Mutating a nanobody against a NIPSNAP domain-containing protein

The target is a NIPSNAP domain-containing protein from Acidobacteriota.

Target sequence: MKRVYLSIFFACIFAIVSQAQTPASTPPPTTAGNVSRVTYFDVKPGKMNDYVTFLRTNSRVIFEEQKKQGLILSYGYFTKPTTEGPGDWDVGLVVTYKNYADAIDFNAERGAKFDAITLAHYGSADERTKANNYVEELRTTVSSILVRAVTLNPMPK

Starting nanobody, numbered sequentially along the chain: EVQLVESGGGLVQPGGSLRLSCVGSGRFFEYNLVGWYRQAPGQEPEFLARIGLFGSTKYADSVKGRFTISRDLAKSTVYLQMDYLKPEDTAVYYCNARIALTGEEAWGQGTQVTVSS

Co-folded model of the target and the binder:
């Protein structure tokens, strides 16, 4: 009977240590999210219909396969309803990755998968090169940046 | 659906020329590779030429320099210009459309080319 108190003491000590889960770390002010590459395009005069056709028949198909293979998390296009004149962007593209490493680091295995997808879609490297040259006749790249989504955490109670 | 209609075949003397046409309709715009094959009786089909939407071309060695593939996207038409024809070019010529990614294909009904004196 007296030995039961010793076992209870060990359980109480363990429980006290479990309850002493302080110092409770203060939640960080922000939580880091996924990484996106945002690219802004200036569509050349009179080329918007041709550009949208190119996107629907080529870029969309390629991005859907990249998403299916888990190389990217998502992609999306957005437009600006007002243009400030020549050289201002008209169409934006966001591509979302799990992290910066997926977005910018050299990785031979990932790179080979990206290459294989576009090669399979176009059917040859020469056709792919010609397609890339063609799309440059439709629009120019204004800028391309990497950004990270950030959640603003509530203040502690 | 997609449909392909060949035309321009016929009888021609050796050293002559023909231009074959392949007109696509329906969902033809989904097929990014269009080309030409031929088949003589009792033989396997032979690849001749292929053109991509953006103008890449490929030719079989047997016709390189004599045959030229071209495309008019506005007319949904692919052409095979055949110059300096030889009796061994006698065959049924088929238009083929392919989605490179999936391998899905469509074929025309064929057009006869006969090279004879």
């Amino acid at each position: 009977m007296k030995r039961v108190y010793l076992s209870i003491f060990f359980a109480c000590i363990f429980a006290i240590v479990s309850q002493a889960q302080t110092p409770a770390s203060t939640p960080p002010p922000t939580t880091a999210g996924n990484v996106s590459r945002v690219t802004y395009f200036d569509v050349k005069p009179g080329k918007m219909n041709d550009y949208v056709t190119f996107l629907r028949t080529n870029s969309r198909v390629i991005f859907e396969e990249q998403k299916k293979q888990g190389l990217i998390l998502s992609y999306g296009y957005f437009t600006k309803p007002t243009t400030e004149g020549p050289g201002d962007w008209d169409v934006g593209l966001v591509v979302t990755y799990k992290n910066y490493a997926d977005a910018i680091d050299f990785n031979a295995e990932r790179g080979a998968k990206f290459d294989a997808i576009t090669l399979a879609h176009y059917g040859s490297a020469d056709e792919r090169t010609k397609a890339n040259n063609y799309v440059e006749e439709l629009r120019t790249t204004v800028s391309s940046i990497l950004v990270r989504a950030v959640t603003l955490n509530p203040m502690p109670k | 659906e997609v449909q392909l209609v060949e035309s321009g075949g016929g009888l021609v003397q050796p050293g002559g020329s023909l231009r074959l046409s392949c007109v696509g309709s329906g969902r033809f715009f989904e097929y990014n590779l269009v080309g030409w094959y031929r088949q003589a009786p009792g033989q396997e089909p032979e690849f001749l030429a292929r053109i991509g939407l953006f103008g890449s071309t490929k030719y079989a060695d047997s016709v390189k320099g004599r045959f030229t593939i071209s495309r008019d996207l506005a007319k949904s038409t692919v052409y095979l210009q055949m110059d300096y024809l030889k009796p061994e070019d006698t065959a049924v010529y088929y238009c083929n459309a392919r989605i490179a990614l999936t391998g899905e294909e469509a074929w025309g009904q064929g057009t006869q080319v006969t090279v004879s004196s």

The structures and effects on binding described here are computed predictions, best read as plausible guesses rather than measurements.

1. Together, F54P in CDR2 and L101F in CDR3 are predicted to impair binding severely. In the parent, here the starting nanobody, binder F54 nestles among target F54, N58, Y122, E127, K130, A131 and Y134, and its backbone hydrogen-bonds to E127. Binder L101 rests against target A120 and H121, with a backbone-to-backbone hydrogen bond to A120. The variant cannot be placed reliably. Proline removes both an aromatic ring and a backbone NH, a plausible cause, but L101F may also contribute. Neither is kept.

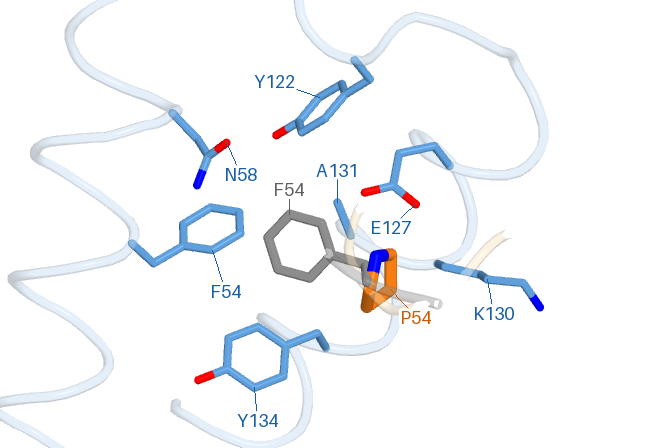
F54P, overlaid on the parent's pose near target F54, Y122, E127 and Y134, with the old side chain gray, the new one orange and target residues blue. Dashes in these pictures mark polar contacts in a single prediction; a bond that most other predictions lack is treated as absent in the text.

2. L53H, in CDR2, is predicted to improve binding. Leucine and histidine both hydrogen-bond to target E127 through the backbone, so the contacts do not explain the gain. A more polar side chain may simply suit the surroundings of a glutamate. The H53 variant becomes the parent.

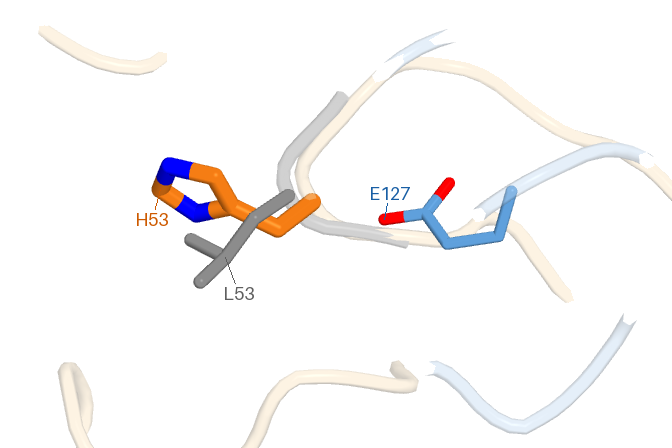
L53H beside target E127.

3. N32E in CDR1, paired with G55T in CDR2, is predicted to destabilize the complex greatly. The parent's N32 hydrogen-bonds to the backbone of target H121 and Y122, and its G55 backbone bonds to target E127. No dependable binding arrangement emerges for the variant. Glutamate cannot donate hydrogen bonds as asparagine does, and branched threonine may strain the loop, but this step cannot separate the two effects. Both mutations are dropped.

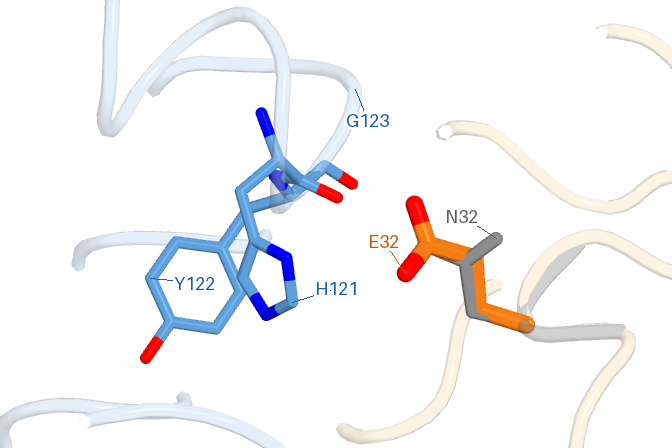
N32E, overlaid on the parent's pose, with target H121, Y122 and G123.

4. The CDR2 mutation S56H is predicted to be highly damaging. Binder S56 lies against target D126 and E127, hydrogen-bonding to E127 through both its backbone and its hydroxyl. With histidine, the nanobody's position becomes uncertain. The ring probably cannot fit where the small hydroxyl meets the carboxylate, and serine stays.

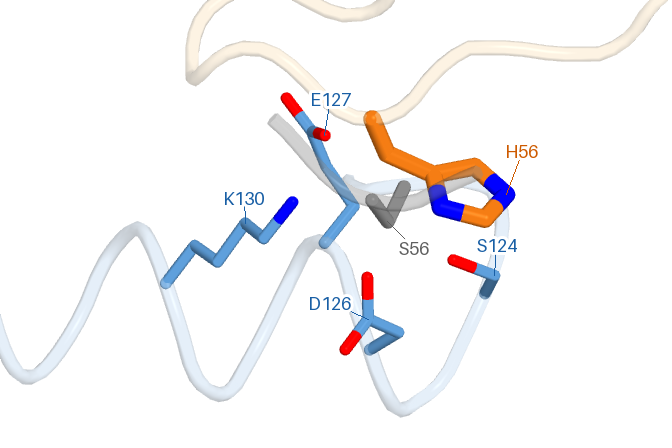
S56H among target S124, D126, E127 and K130.

5. F29L in CDR1 and I99K in CDR3 are jointly predicted to stabilize the complex. Binder F29 has no consistent partner on the target, whereas L29 grazes target T53 and T57. Neither isoleucine nor lysine at 99 engages the target consistently, but nearby binder L101 gains contact with target E65. Leucine may fit the threonine-bearing helix better, though credit cannot be divided between the mutations. Both pass into the new parent.

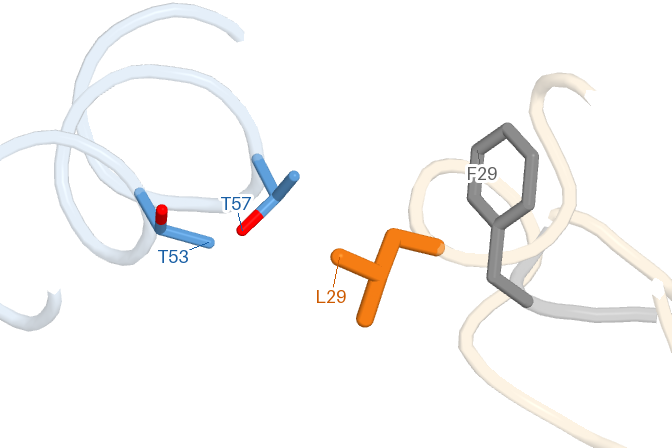
F29L near target T53 and T57.

6. H53L, which restores the original leucine, is predicted to impair binding. The backbone bond from position 53 to target E127 persists, and binder S56 even gains hydrogen bonds to target D126 and the E127 backbone. Extra hydrogen bonds therefore do not guarantee a better prediction. The result agrees with step 2, again without an explanation in the contacts, and H53 is retained.

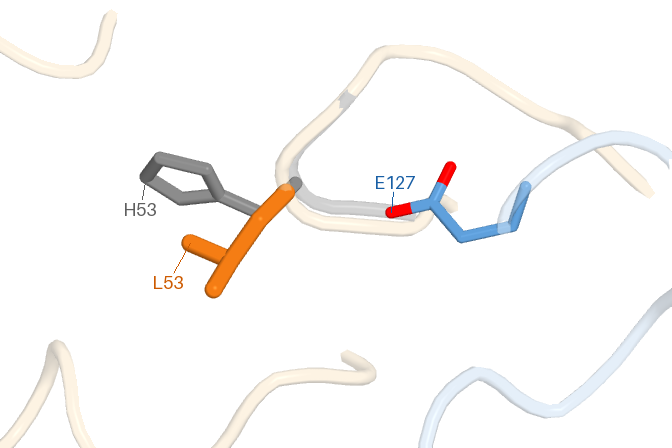
H53L next to target E127.

7. Combining G52H and F54L in CDR2 is predicted to destabilize the complex severely. The parent's G52 just reaches target E127, while its F54 occupies the patch lined by target F54, Y122, A131 and Y134. The variant has no trustworthy placement. Histidine may crowd E127, and leucine offers less surface than phenylalanine to the aromatic patch. Either could be responsible, and the parent is unchanged.

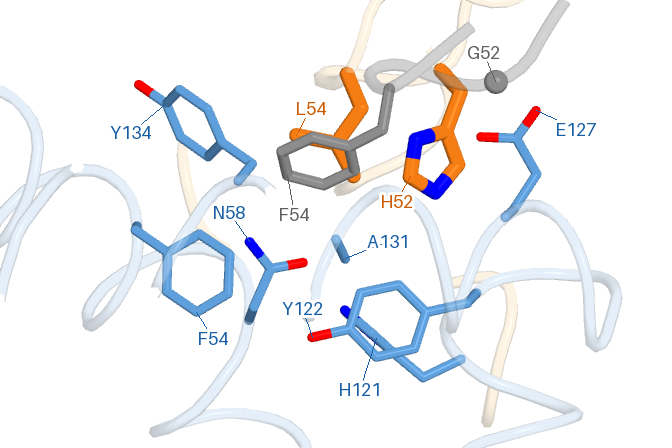
F54L and G52H, with target residues including F54, Y122, E127 and Y134.

8. L33F in CDR1 with G55D in CDR2 is predicted to be very damaging. Binder position 33 trades a light touch on target Y122 for contact with G123. D55 loses glycine's backbone bond to target E127 and only skims E127 and K130. Binder S56 also loses its packing against target D126, and L101 withdraws from target E65 and H121. Repulsion between D55 and E127 is a reasonable suspect, although the bulkier F33 could also shift the interface. Neither is carried forward.

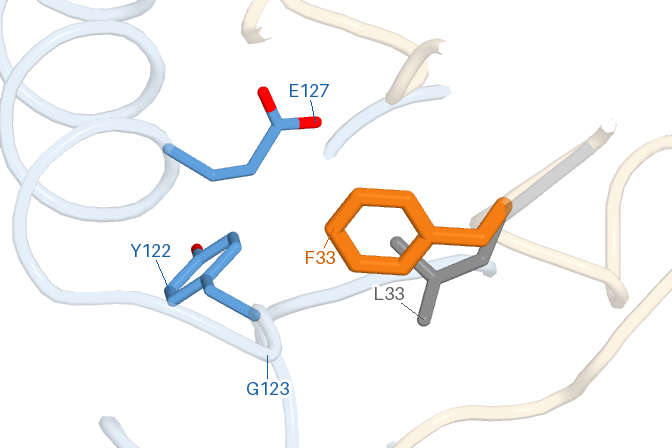
L33F with target Y122, G123 and E127.

9. R98K, in CDR3, is predicted to be tolerated, with essentially no change in binding. Neither side chain makes lasting contact with the target, and the positive charge is preserved, which fits a neutral result. The parent keeps R98.

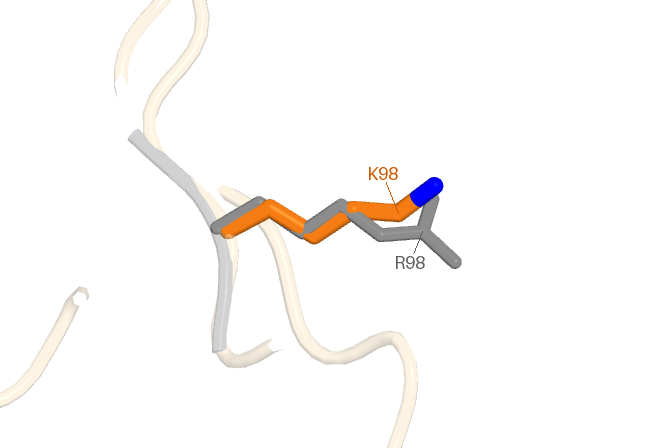
R98K, with no target residue close enough to be drawn.

10. With S56L, binding is predicted to be greatly impaired. Serine's hydroxyl bonds to target E127, whereas leucine puts a larger, nonpolar group beside the acidic D126 and E127. No reliable complex is modelled. Both size and lost hydrogen bonding could matter, and the mutation is discarded.

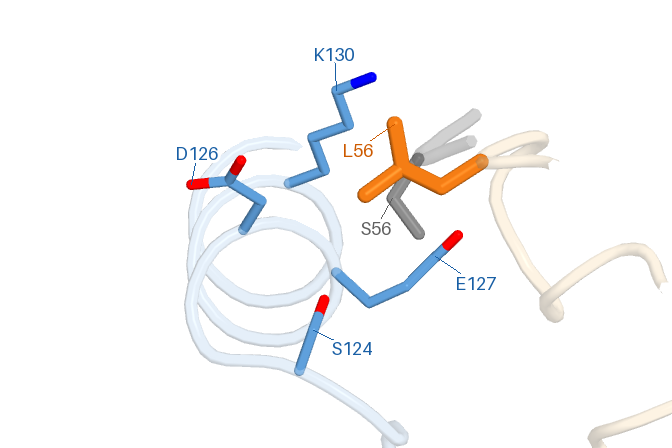
S56L alongside target S124, D126, E127 and K130.

11. S56N is predicted to destabilize the complex sharply. Asparagine can donate hydrogen bonds, yet the variant finds no convincing fit in place of serine's contacts with target D126 and E127. Polarity alone seems insufficient here, so the site probably needs serine's short reach as well. S56 remains.

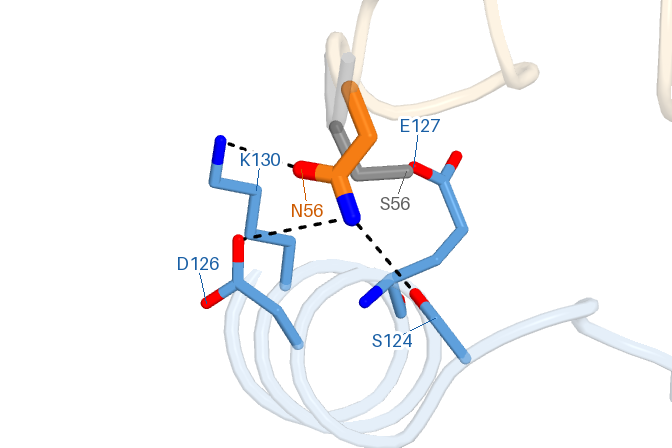
S56N near target S124, D126, E127 and K130.

12. S56H, now in the parent carrying L29 and K99, is predicted to be highly damaging, as in step 4. Serine's snug contact with target D126 and E127 again gives way to an uncertain placement. Histidine, leucine and asparagine differ in chemistry but are all larger than serine, which suggests limited room. The parent stands.

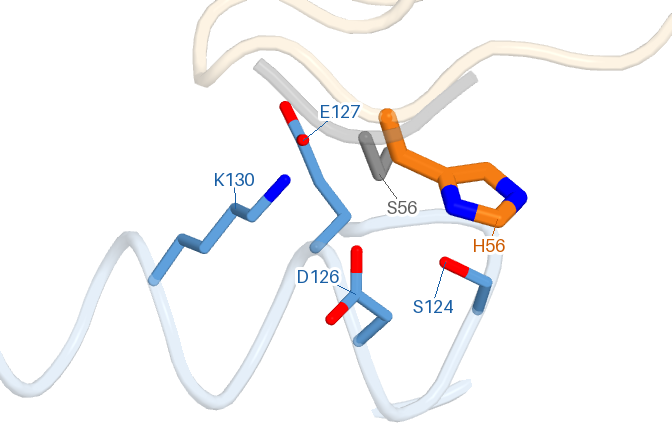
S56H facing target S124, D126, E127 and K130.

13. N32L, in CDR1, is predicted to impair binding. Binder N32 hydrogen-bonds to the backbone of target H121. Leucine is similar in size and settles against H121 and Y122, but its side chain cannot make that bond. The added packing apparently does not compensate for leaving a backbone group without its polar partner, so N32 is kept.

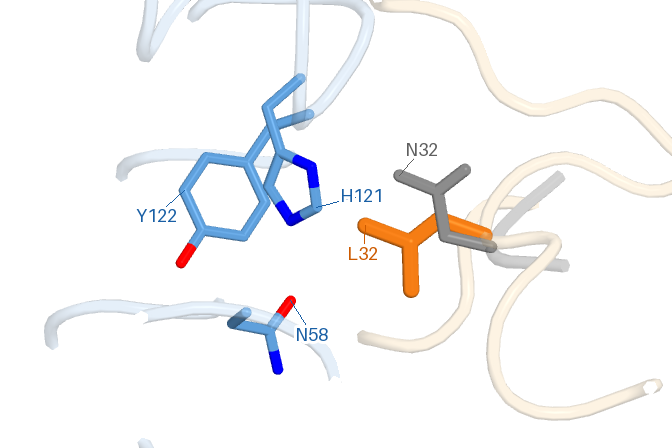
N32L with target N58, H121 and Y122.

14. In CDR1, L29W is predicted to destabilize the complex. Leucine's slight contact with target T53 and T57 disappears, and tryptophan finds no regular partner. Binder G55 also loses its backbone bond to target E127, and L101 its contact with target E65. Like the original phenylalanine, this aromatic side chain fails to engage the helix, and its bulk may nudge the whole nanobody. Leucine stays.

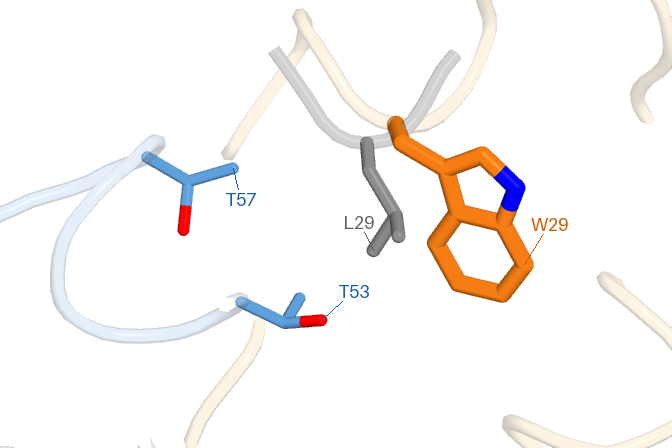
L29W by target T53 and T57.

15. A100G, in CDR3, is predicted to be advantageous. Alanine brushes target A120, H121, Y122 and G123, while glycine lightly meets only A120 and H121. Binder L29 now sits firmly against target T53, and S56 gains hydrogen bonds to target D126 and the E127 backbone. Meanwhile, binder F54 loses packing with target N58 and Y122, and L101 with target E65. Removing the methyl group may let the nanobody settle differently, though the S56 bonds also appear in step 6 and cannot alone explain the gain. This variant becomes the parent.

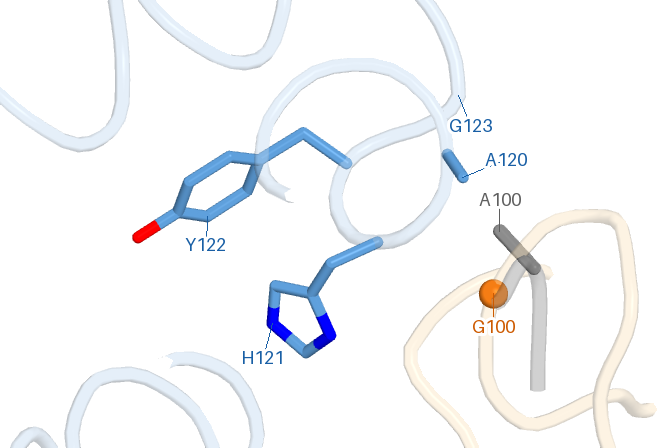
A100G against target A120, H121, Y122 and G123.

16. N32L in CDR1 together with G55K in CDR2 is predicted to impair binding. As in step 13, L32 exchanges the hydrogen bond to target H121 for packing against H121 and Y122. K55 preserves the backbone bond to target E127. Since N32L is unfavorable alone, it may account for the loss, leaving lysine's own effect unclear. Neither is adopted.

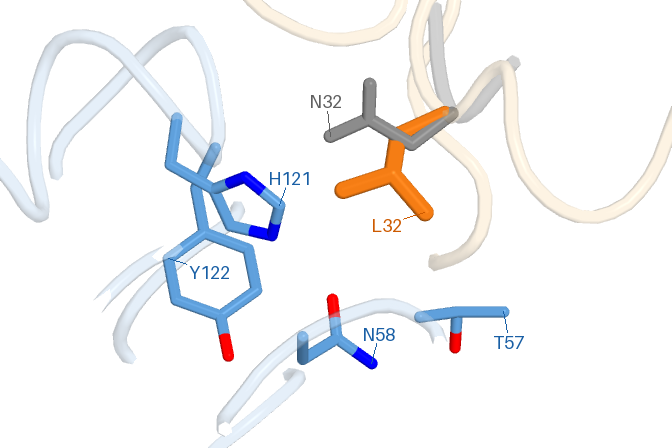
N32L amid target T57, N58, H121 and Y122.

The best design is the one from step 15, carrying F29L, L53H, I99K and A100G. It is predicted to bind far better than the starting nanobody, and its interface is modelled with confidence.

Final sequence: EVQLVESGGGLVQPGGSLRLSCVGSGRFLEYNLVGWYRQAPGQEPEFLARIGHFGSTKYADSVKGRFTISRDLAKSTVYLQMDYLKPEDTAVYYCNARKGLTGEEAWGQGTQVTVSS

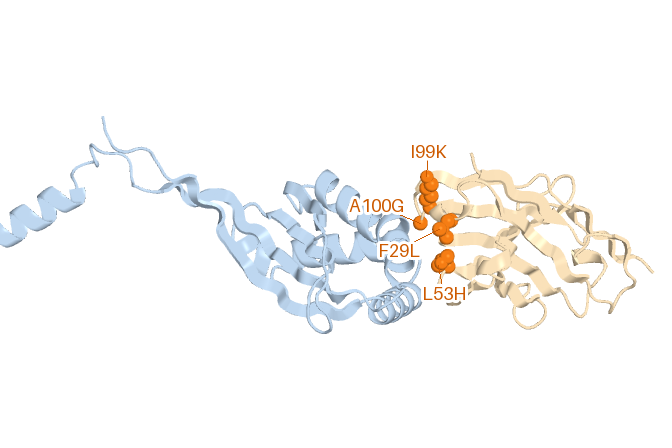
The final complex, with the target pale blue, the binder pale orange and side chains that differ from the start as orange spheres.

On this target, the predictions favor a CDR2 loop wrapped around target E127, with backbone hydrogen bonds from binder positions 53 to 56. Histidine is preferred to leucine at 53, and position 56 calls for small, polar serine beside target D126 and E127. Binder F54 supplies an aromatic ring against target F54, K130, A131 and Y134. Keeping it, along with G52 and G55, is the cautious choice, although these residues are only ever changed alongside another.

Around that core, the predictions favor asparagine at binder position 32 to bond with the backbone of target H121, and a medium aliphatic side chain at 29 against target T53. Glycine is preferred to alanine at 100, next to binder L101, which holds target A120 through backbone bonding and packing. Binder L33 rests on target G123, while position 98 accepts either arginine or lysine. The changes to avoid are larger side chains at 56, leucine at 32, tryptophan at 29 and, less certainly, proline at 54 or a negative charge at 55 beside target E127.